# Minibinder design against inorganic pyrophosphatase

The target is inorganic pyrophosphatase: MTSSGTVVGFEGISPCSLPLSSQASFWQALDALVASSSIIIDRPRGTAHPRYADDIYPLDYGYLQETSSNDGSGIDVWVGTQAKKNVCAIIVAIDLHKRDSEIKILLGCTLEEKHIILERHNQGKQSAILIEAKVEEV

Starting binder: QSLLGRIEDATEELKEYARATGNEAHFASAIESLENLARRLRENLERMAGEEGSRDYDYMLNDAEMKFGRLLDRVARLKAQQ

This is the structural model for those sequences.
Amino acid sequence: MTSSGTVVGFEGISPCSLPLSSQASFWQALDALVASSSIIIDRPRGTAHPRYADDIYPLDYGYLQETSSNDGSGIDVWVGTQAKKNVCAIIVAIDLHKRDSEIKILLGCTLEEKHIILERHNQGKQSAILIEAKVEEV
Amino acid sequence: QSLLGRIEDATEELKEYARATGNEAHFASAIESLENLARRLRENLERMAGEEGSRDYDYMLNDAEMKFGRLLDRVARLKAQQ
Repeated sequence: MTSSGTVVGFEGISPCSLPLSSQASFWQALDALVASSSIIIDRPRGTAHPRYADDIYPLDYGYLQETSSNDGSGIDVWVGTQAKKNVCAIIVAIDLHKRDSEIKILLGCTLEEKHIILERHNQGKQSAILIEAKVEEV
Repeated sequence: QSLLGRIEDATEELKEYARATGNEAHFASAIESLENLARRLRENLERMAGEEGSRDYDYMLNDAEMKFGRLLDRVARLKAQQ
């Protein structure tokens, strides 16, 4: 690995070509993190944004207690309506105003809920992709 | 009082508390997190100067305020553990 901040192509390696076992390890790590953390909802579904009354939270939004994101606050979670609250996806967001990136963990979200949340994170100067959790078959 | 001022005041209060109780190491990570939040908010306020009142500006402030609340909760838990 060369120094950070330099664009260097890694010949023969890309994220899309990684073995399935390394992807499963990532999802297993997320499962373990969620299982060992308390989920705190500080923006309940149906409540308005504190500064923007017409922006209603479509699902419970909060964070994993005792975890850290890039600014030291907990890792964000969206909690869907499925009975089983397993990790079903992540959103990877880039915010051009804040000049940061964050992941947000989706727990128990339906397909429609994933779409709603993804669209929410593709507004203004924020852009995001959604990556669905994958189970490695043995 | 501005959100940035509130974060900066809370940071200094925690530093003084940590010093007064002899617990600087226990709070070091939380203090760093508060300092980083204040620094990033200051940078964002500068980048978005002239956009006050826009949706993007309000979302940026709400995000910072939410993260501040989460860090204050973490500080409270750390105080309970000492």

All structures here are computed, so every effect on binding is a prediction rather than a measurement.

## Helix 3 at the target's Tyr52 and Asp42

The first mutant swaps binder Arg55 to Ala, and it is predicted to bind more loosely than the starting design. Arg55, on helix 3, lies against the target's Tyr52. Alanine has neither the reach nor the charge of arginine, which may be why the mutant cannot be placed reliably on the target. The starting sequence remains the working design.

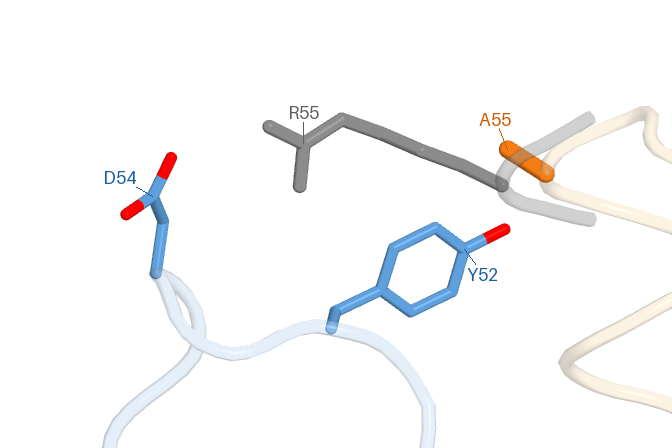
Arg55 to Ala near target Tyr52 and Asp54, with the old side chain gray, the new one orange and target residues blue. Throughout, dashed lines are the polar contacts of just the one model drawn; the text goes by what most predictions agree on, which may be fewer bonds.

When Asn44 to Glu and Arg70 to Ile are introduced into the working design, predicted binding is greatly weakened. Asn44, on helix 2, rests against target Lys98. Arg70, on helix 3, forms salt bridges with target Asp42 and Asp76, hydrogen-bonds to the Gly62 backbone and lies against Tyr63. Isoleucine cannot replace those polar contacts, a likely cost, but the mutant's position is uncertain and neither swap is tested alone.

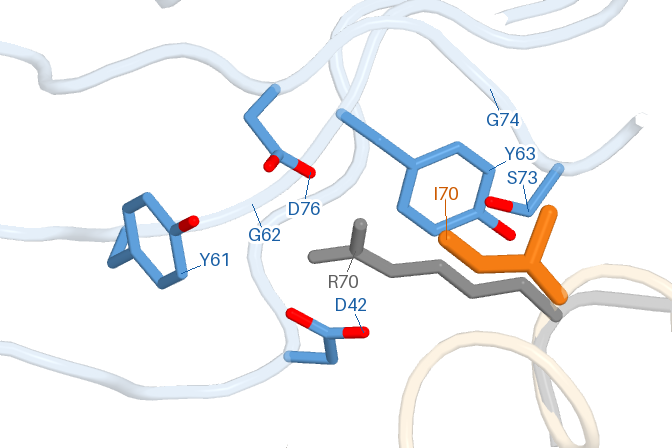
Arg70 to Ile, laid onto the earlier design's pose, with target Asp42, Gly62, Tyr63 and Asp76.

Taken together, Leu61 to Asp, Arg70 to Phe, Asp73 to Leu and Arg74 to Tyr are a large predicted loss for binding. Of these helix 3 residues, only Arg70 has substantial target contacts beforehand. No dependable complex emerges, but an uncharged ring is plausibly a poor partner for the target's Asp42 and Asp76. The other swaps may add to the damage.

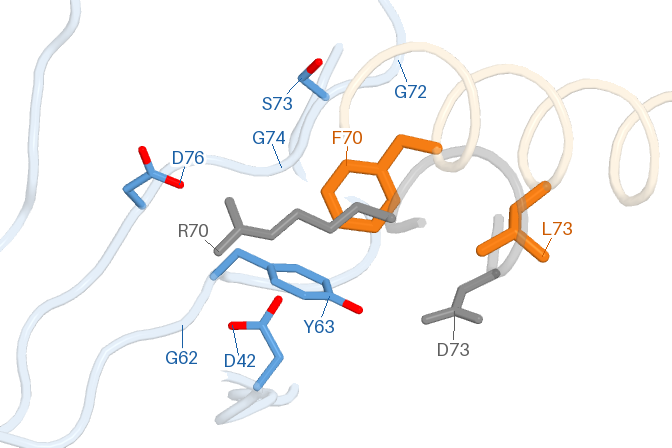
Arg70 to Phe and Asp73 to Leu near target Asp42, Tyr63 and Asp76.

## Around the target's His97 and Lys98

Introducing Glu51 to Tyr into the binder raises its predicted affinity. In the loop between helices 2 and 3, the glutamate hydrogen-bonds to target His97, whereas the tyrosine packs against it. An aromatic ring probably offers the histidine a broader surface. Hydrogen bonds also appear from binder Arg47 to the target's Lys98 backbone and from binder Asp56 to His97. This mutant becomes the working design.

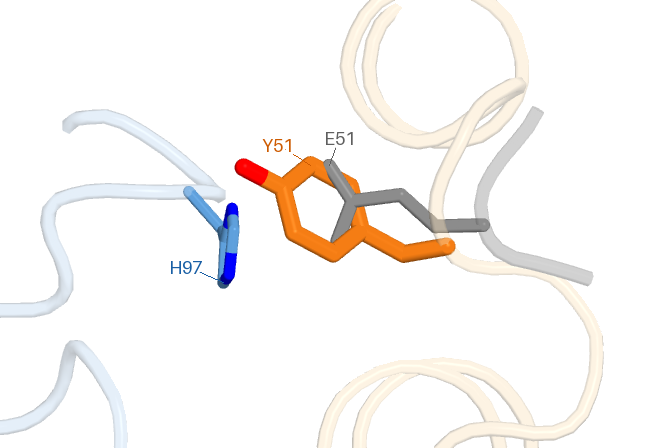
Glu51 to Tyr beside target His97.

For the mutant combining Arg47 to Asp, Met48 to Tyr, Arg55 to Asp and Lys67 to Arg, binding is expected to deteriorate. In the working design, Arg47 contacts target Lys98 and Arg99, and Met48 touches target His97. Arg55 now pairs with target Asp54, and Lys67 with target Asp71 and Glu102. The charge reversal at position 55 is one suspect, although the new contacts are too uncertain to assign blame.

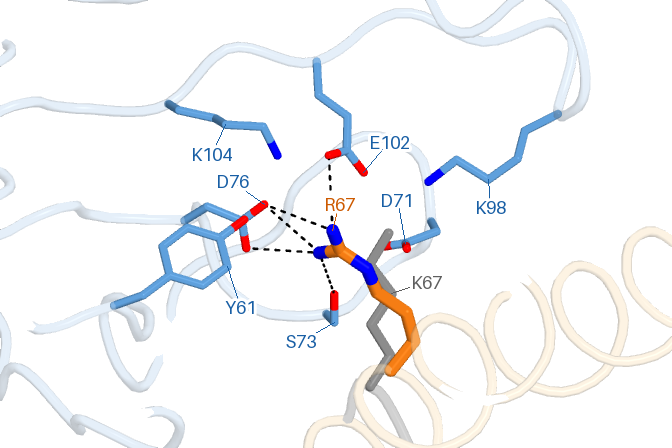
Lys67 to Arg among target Asp71, Ser73, Lys98 and Glu102.

Following Asp56 to Asn and Glu65 to Asp, both on helix 3, the target is predicted to be bound less well than by the working design. Asn56 keeps the hydrogen bond and packing with target His97, and position 65 gives up only a glancing touch on target Arg51. The cost may be indirect: binder Arg40 loses its salt bridge to target Asp100, while binder Tyr51 and Leu61 come away from target His97 and Arg51, respectively.

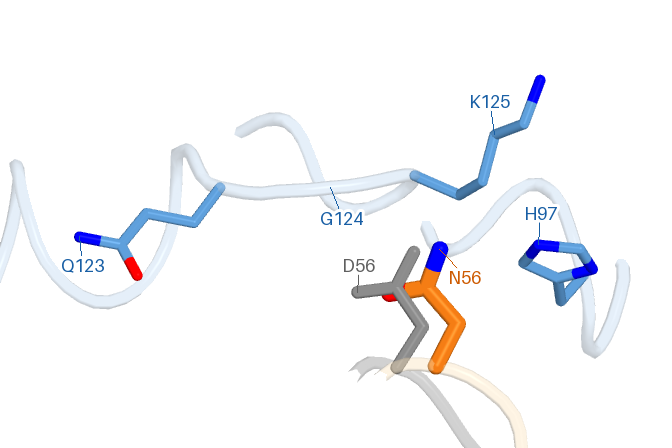
Asp56 to Asn with target His97, Gly124 and Lys125.

## The target's Arg43 and the surrounding charged patches

The next mutant pairs Ser33 to Asp with Asn62 to Asp, and it is modelled as a far tighter binder than the working design. On helix 3, Asp62 turns a hydrogen bond with target Arg43 into a salt bridge while keeping the contacts with His49 and Pro50. On helix 2, Asp33 settles against target Gly72, which serine only grazed, and binder Arg40 gains contact with target Asp71. Adding a complementary charge at position 62 with little change of shape is an attractive explanation, but the swaps are not separated. Both are carried forward.

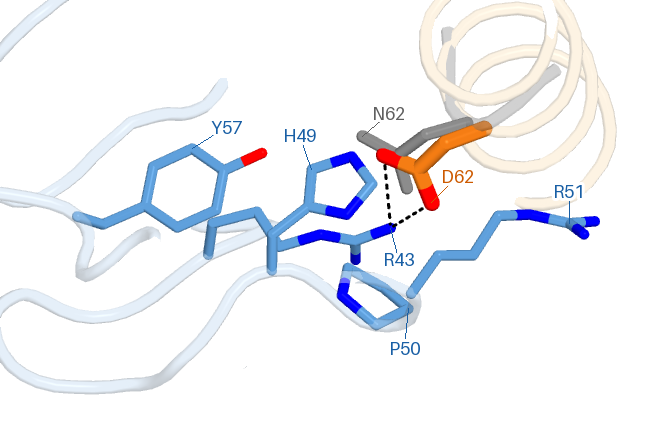
Asn62 to Asp with target Arg43, His49 and Pro50.

When Arg55 to Met and Arg70 to Leu enter the working design, computed binding is sharply weakened, and the binder finds no well-defined position. Both swaps keep a sizeable side chain but remove its charge. That rules out the salt bridges from Arg55 to target Asp54 and from Arg70 to target Asp42 and Asp76, suggesting that hydrophobic bulk is no substitute.

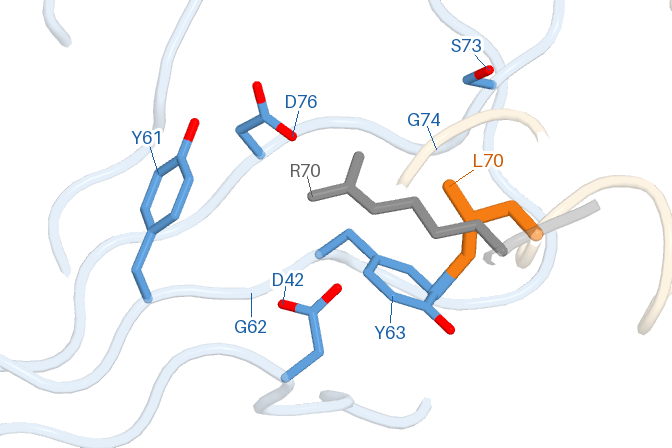
Arg70 to Leu near target Asp42, Tyr63, Gly74 and Asp76.

As a set, Asn44 to Glu, Arg47 to Asp, Tyr51 to Gln and Arg55 to Leu amount to a heavy loss in predicted binding. The first three positions hold the target's His97 to Arg99 stretch, and the fourth holds its Tyr52 and Asp54. There is no trustworthy arrangement to inspect, but disturbing both patches at once probably contributes.

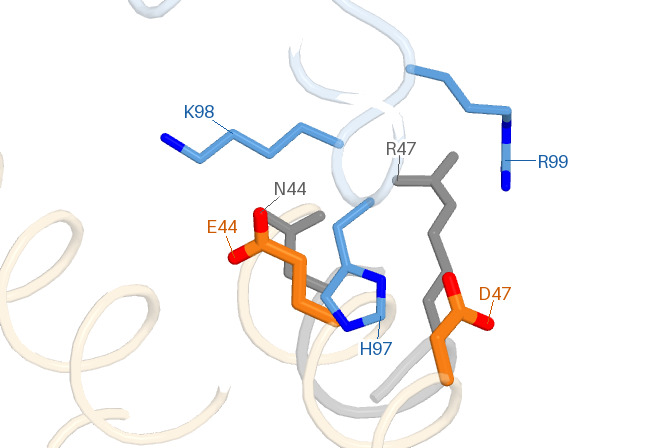
Arg47 to Asp and Asn44 to Glu alongside target His97, Lys98 and Arg99.

Introducing Arg40 to Pro, Arg55 to Ala, Asp62 to Leu and Lys67 to Gly greatly lowers the binder's expected affinity. The last three remove the charges that pair with target Asp54, Arg43, Asp71 and Glu102, and the first removes a side chain bonded to the target's Asn70 backbone. Proline and glycine also tend to destabilize helices. With the complex unresolved, lost contacts cannot be distinguished from damage to the fold.

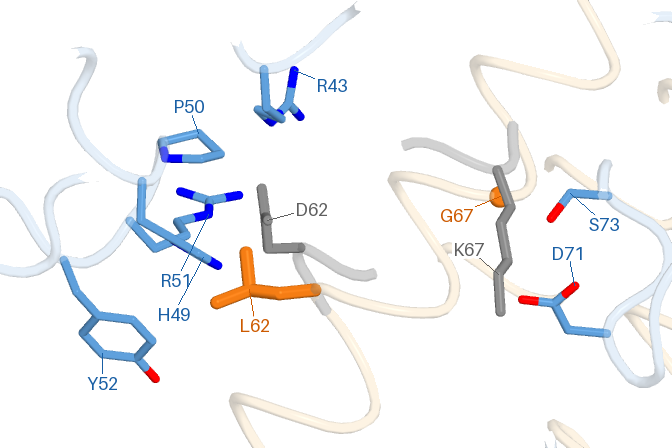
Asp62 to Leu and Lys67 to Gly with target Arg43, His49, Asp71 and Ser73.

For the mutant carrying Asp33 to Lys, Arg40 to Lys, Tyr59 to Lys and Arg74 to His, modelled binding deteriorates severely. New polar contacts do form: Lys33 hydrogen-bonds to target Ser68, Lys40 pairs with target Asp71, and Lys59 pairs with target Asp55. Position 74 stays marginal. However, the packing of binder Tyr59 against target His49 and Tyr52 disappears. That ring may be worth more than the added salt bridges, though this mutant cannot isolate it.

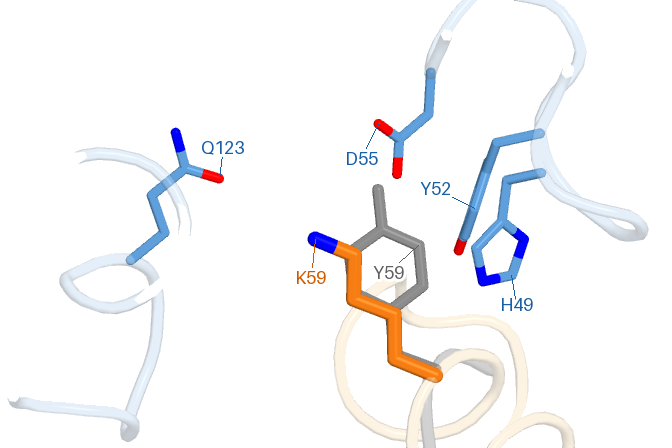
Tyr59 to Lys among target His49, Tyr52 and Asp55.

Following Met48 to Arg, Leu61 to Asp, Asp62 to Val and Arg77 to Met, the target is expected to be held less tightly. Val62 and Met77 still touch the target but lose the salt bridges to its Arg43 and Glu66, and Asp61 only skims its Arg51. Binder positions 48 and 51 leave target His97, while binder Tyr57 and Met60 move against it. The new packing apparently fails to cover the losses.

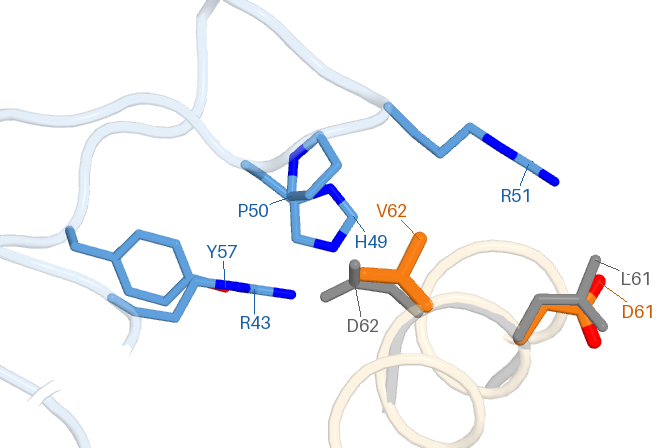
Asp62 to Val and Leu61 to Asp near target Arg43, His49, Pro50 and Arg51.

## The ends of helix 3 and neighboring helix 2

Here the only swap is binder Asp56 to Ser, and the result is a looser predicted binder than the working design. Aspartate both hydrogen-bonds to target His97 and packs against it, while serine hardly reaches it. Since asparagine kept both contacts earlier, side-chain length probably matters for holding this histidine.

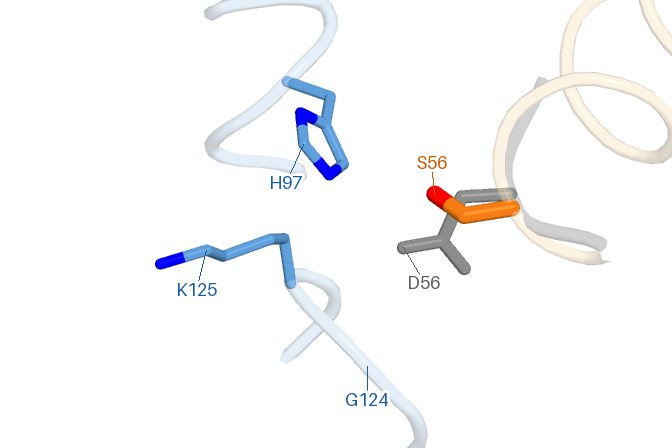
Asp56 to Ser beside target His97, Gly124 and Lys125.

When Asp9 to Glu, Gly69 to Arg, Asp73 to Arg and Ala76 to Arg are introduced, predicted binding improves. Only Arg73 makes steady target contacts: where aspartate just brushed target Tyr63, arginine hydrogen-bonds to it and lies against target Ile40. Its longer reach is the most visible explanation, though replacing Gly69 could also steady helix 3. All four swaps join the working design.

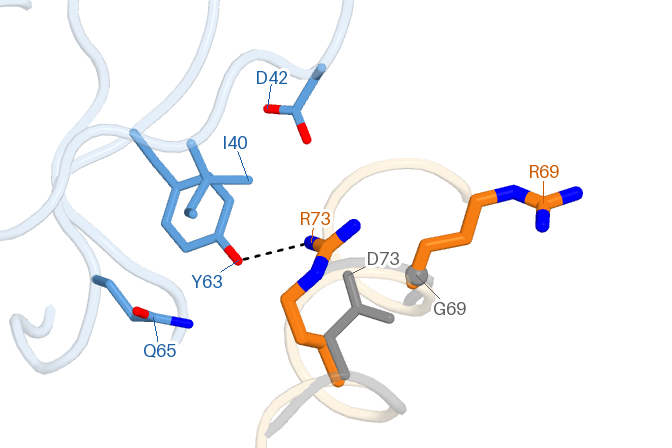
Asp73 to Arg and Gly69 to Arg with target Ile40, Asp42, Tyr63 and Gln65.

On its own, binder Tyr59 to His reads as a loss for predicted binding. Tyrosine spans target His49 and Tyr52 and hydrogen-bonds to target Asp55. Histidine stays against His49 and adds a hydrogen bond to it, but loses the other partners. The smaller ring seems unable to cover this target loop.

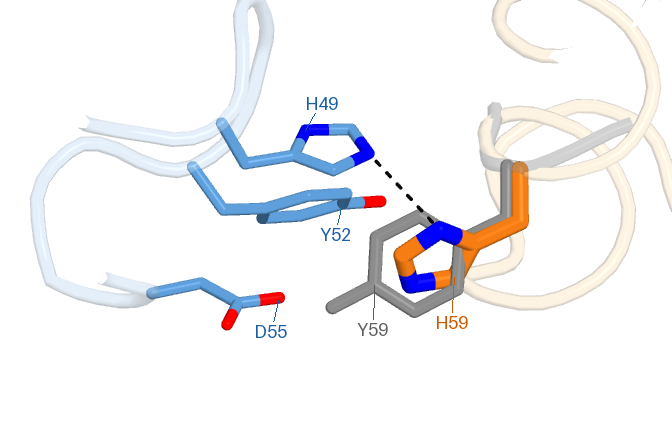
Tyr59 to His with target His49, Tyr52 and Asp55.

Introducing Arg55 to Asp into the binder lowers its computed affinity steeply. The aspartate still touches target Tyr52 and even hydrogen-bonds to it, but the salt bridge to target Asp54 is gone, as is binder Arg40's bond to the target's Asn70 backbone. Contact with Tyr52 therefore looks insufficient. This acidic loop probably favors a positive charge, which also fits the alanine mutant.

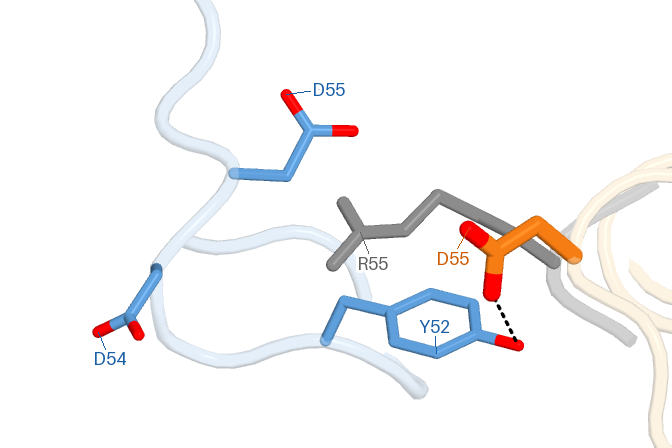
Binder Arg55 to Asp near the target's Tyr52, Asp54 and Asp55.

For the Arg47 to Met mutant, binding is predicted to weaken. Methionine keeps the helix 2 contact with target Arg99 and removes a close approach of positive charges, but its side chain cannot donate arginine's hydrogen bond to the target's Lys98 backbone. That bond appears to outweigh the repulsion, and Arg47 stays.

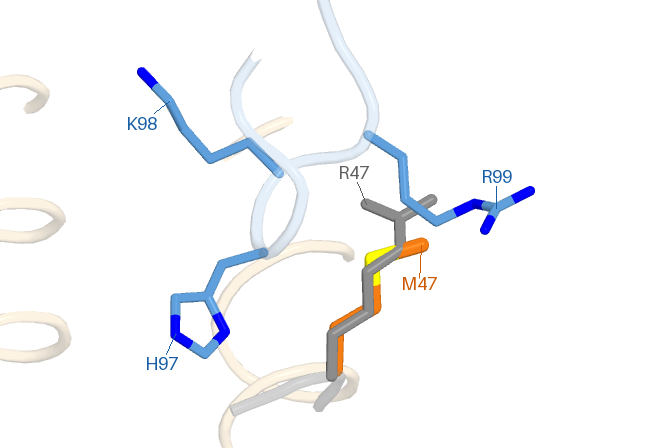
Arg47 to Met alongside target His97, Lys98 and Arg99.

## The whole interface

The best design overall is the working design that gained Arg73: QSLLGRIEEATEELKEYARATGNEAHFASAIEDLENLARRLRENLERMAGYEGSRDYDYMLDDAEMKFRRLLRRVRRLKAQQ

It carries Asp9 to Glu, Ser33 to Asp, Glu51 to Tyr, Asn62 to Asp, Gly69 to Arg, Asp73 to Arg and Ala76 to Arg. It is predicted to bind far better than the starting design, and its interface is modelled with confidence.

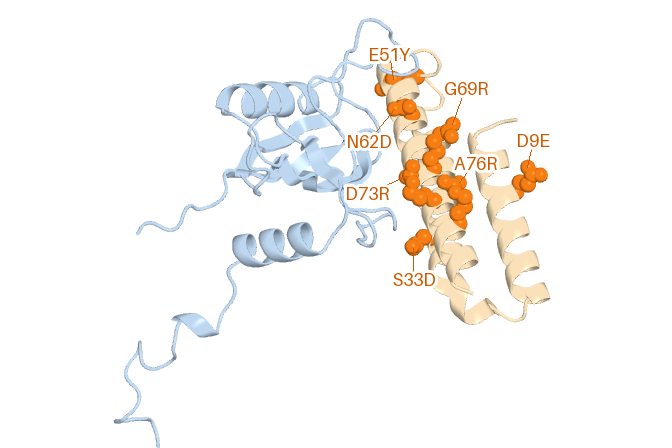
The final complex, with the target pale blue, the binder pale orange and side chains that differ from the start as orange spheres.

The predictions favor a helix 3 whose charges complement the target patch by patch. That means Arg55 opposite target Asp54, Asp62 opposite target Arg43, and Arg70 opposite target Asp42 and Asp76, with Lys67 and Arg77 meeting further acidic residues. Of these, only position 55 is tested alone, so the rest are inferred from contacts and combined swaps.

They also favor rings and reach. Binder Tyr51 suits target His97, and binder Tyr59 spans target His49, Tyr52 and Asp55. Position 56 appears to need a polar side chain long enough to meet His97, and position 47 a long hydrogen-bond donor for the target's Lys98 backbone. Binder Arg73 may help by extending the interface to target Ile40 and Tyr63.

The predictions argue against neutralizing or reversing the paired charges, shortening the side chains at positions 56 and 59, and relieving a like-charge contact at the cost of a hydrogen bond to the target's backbone.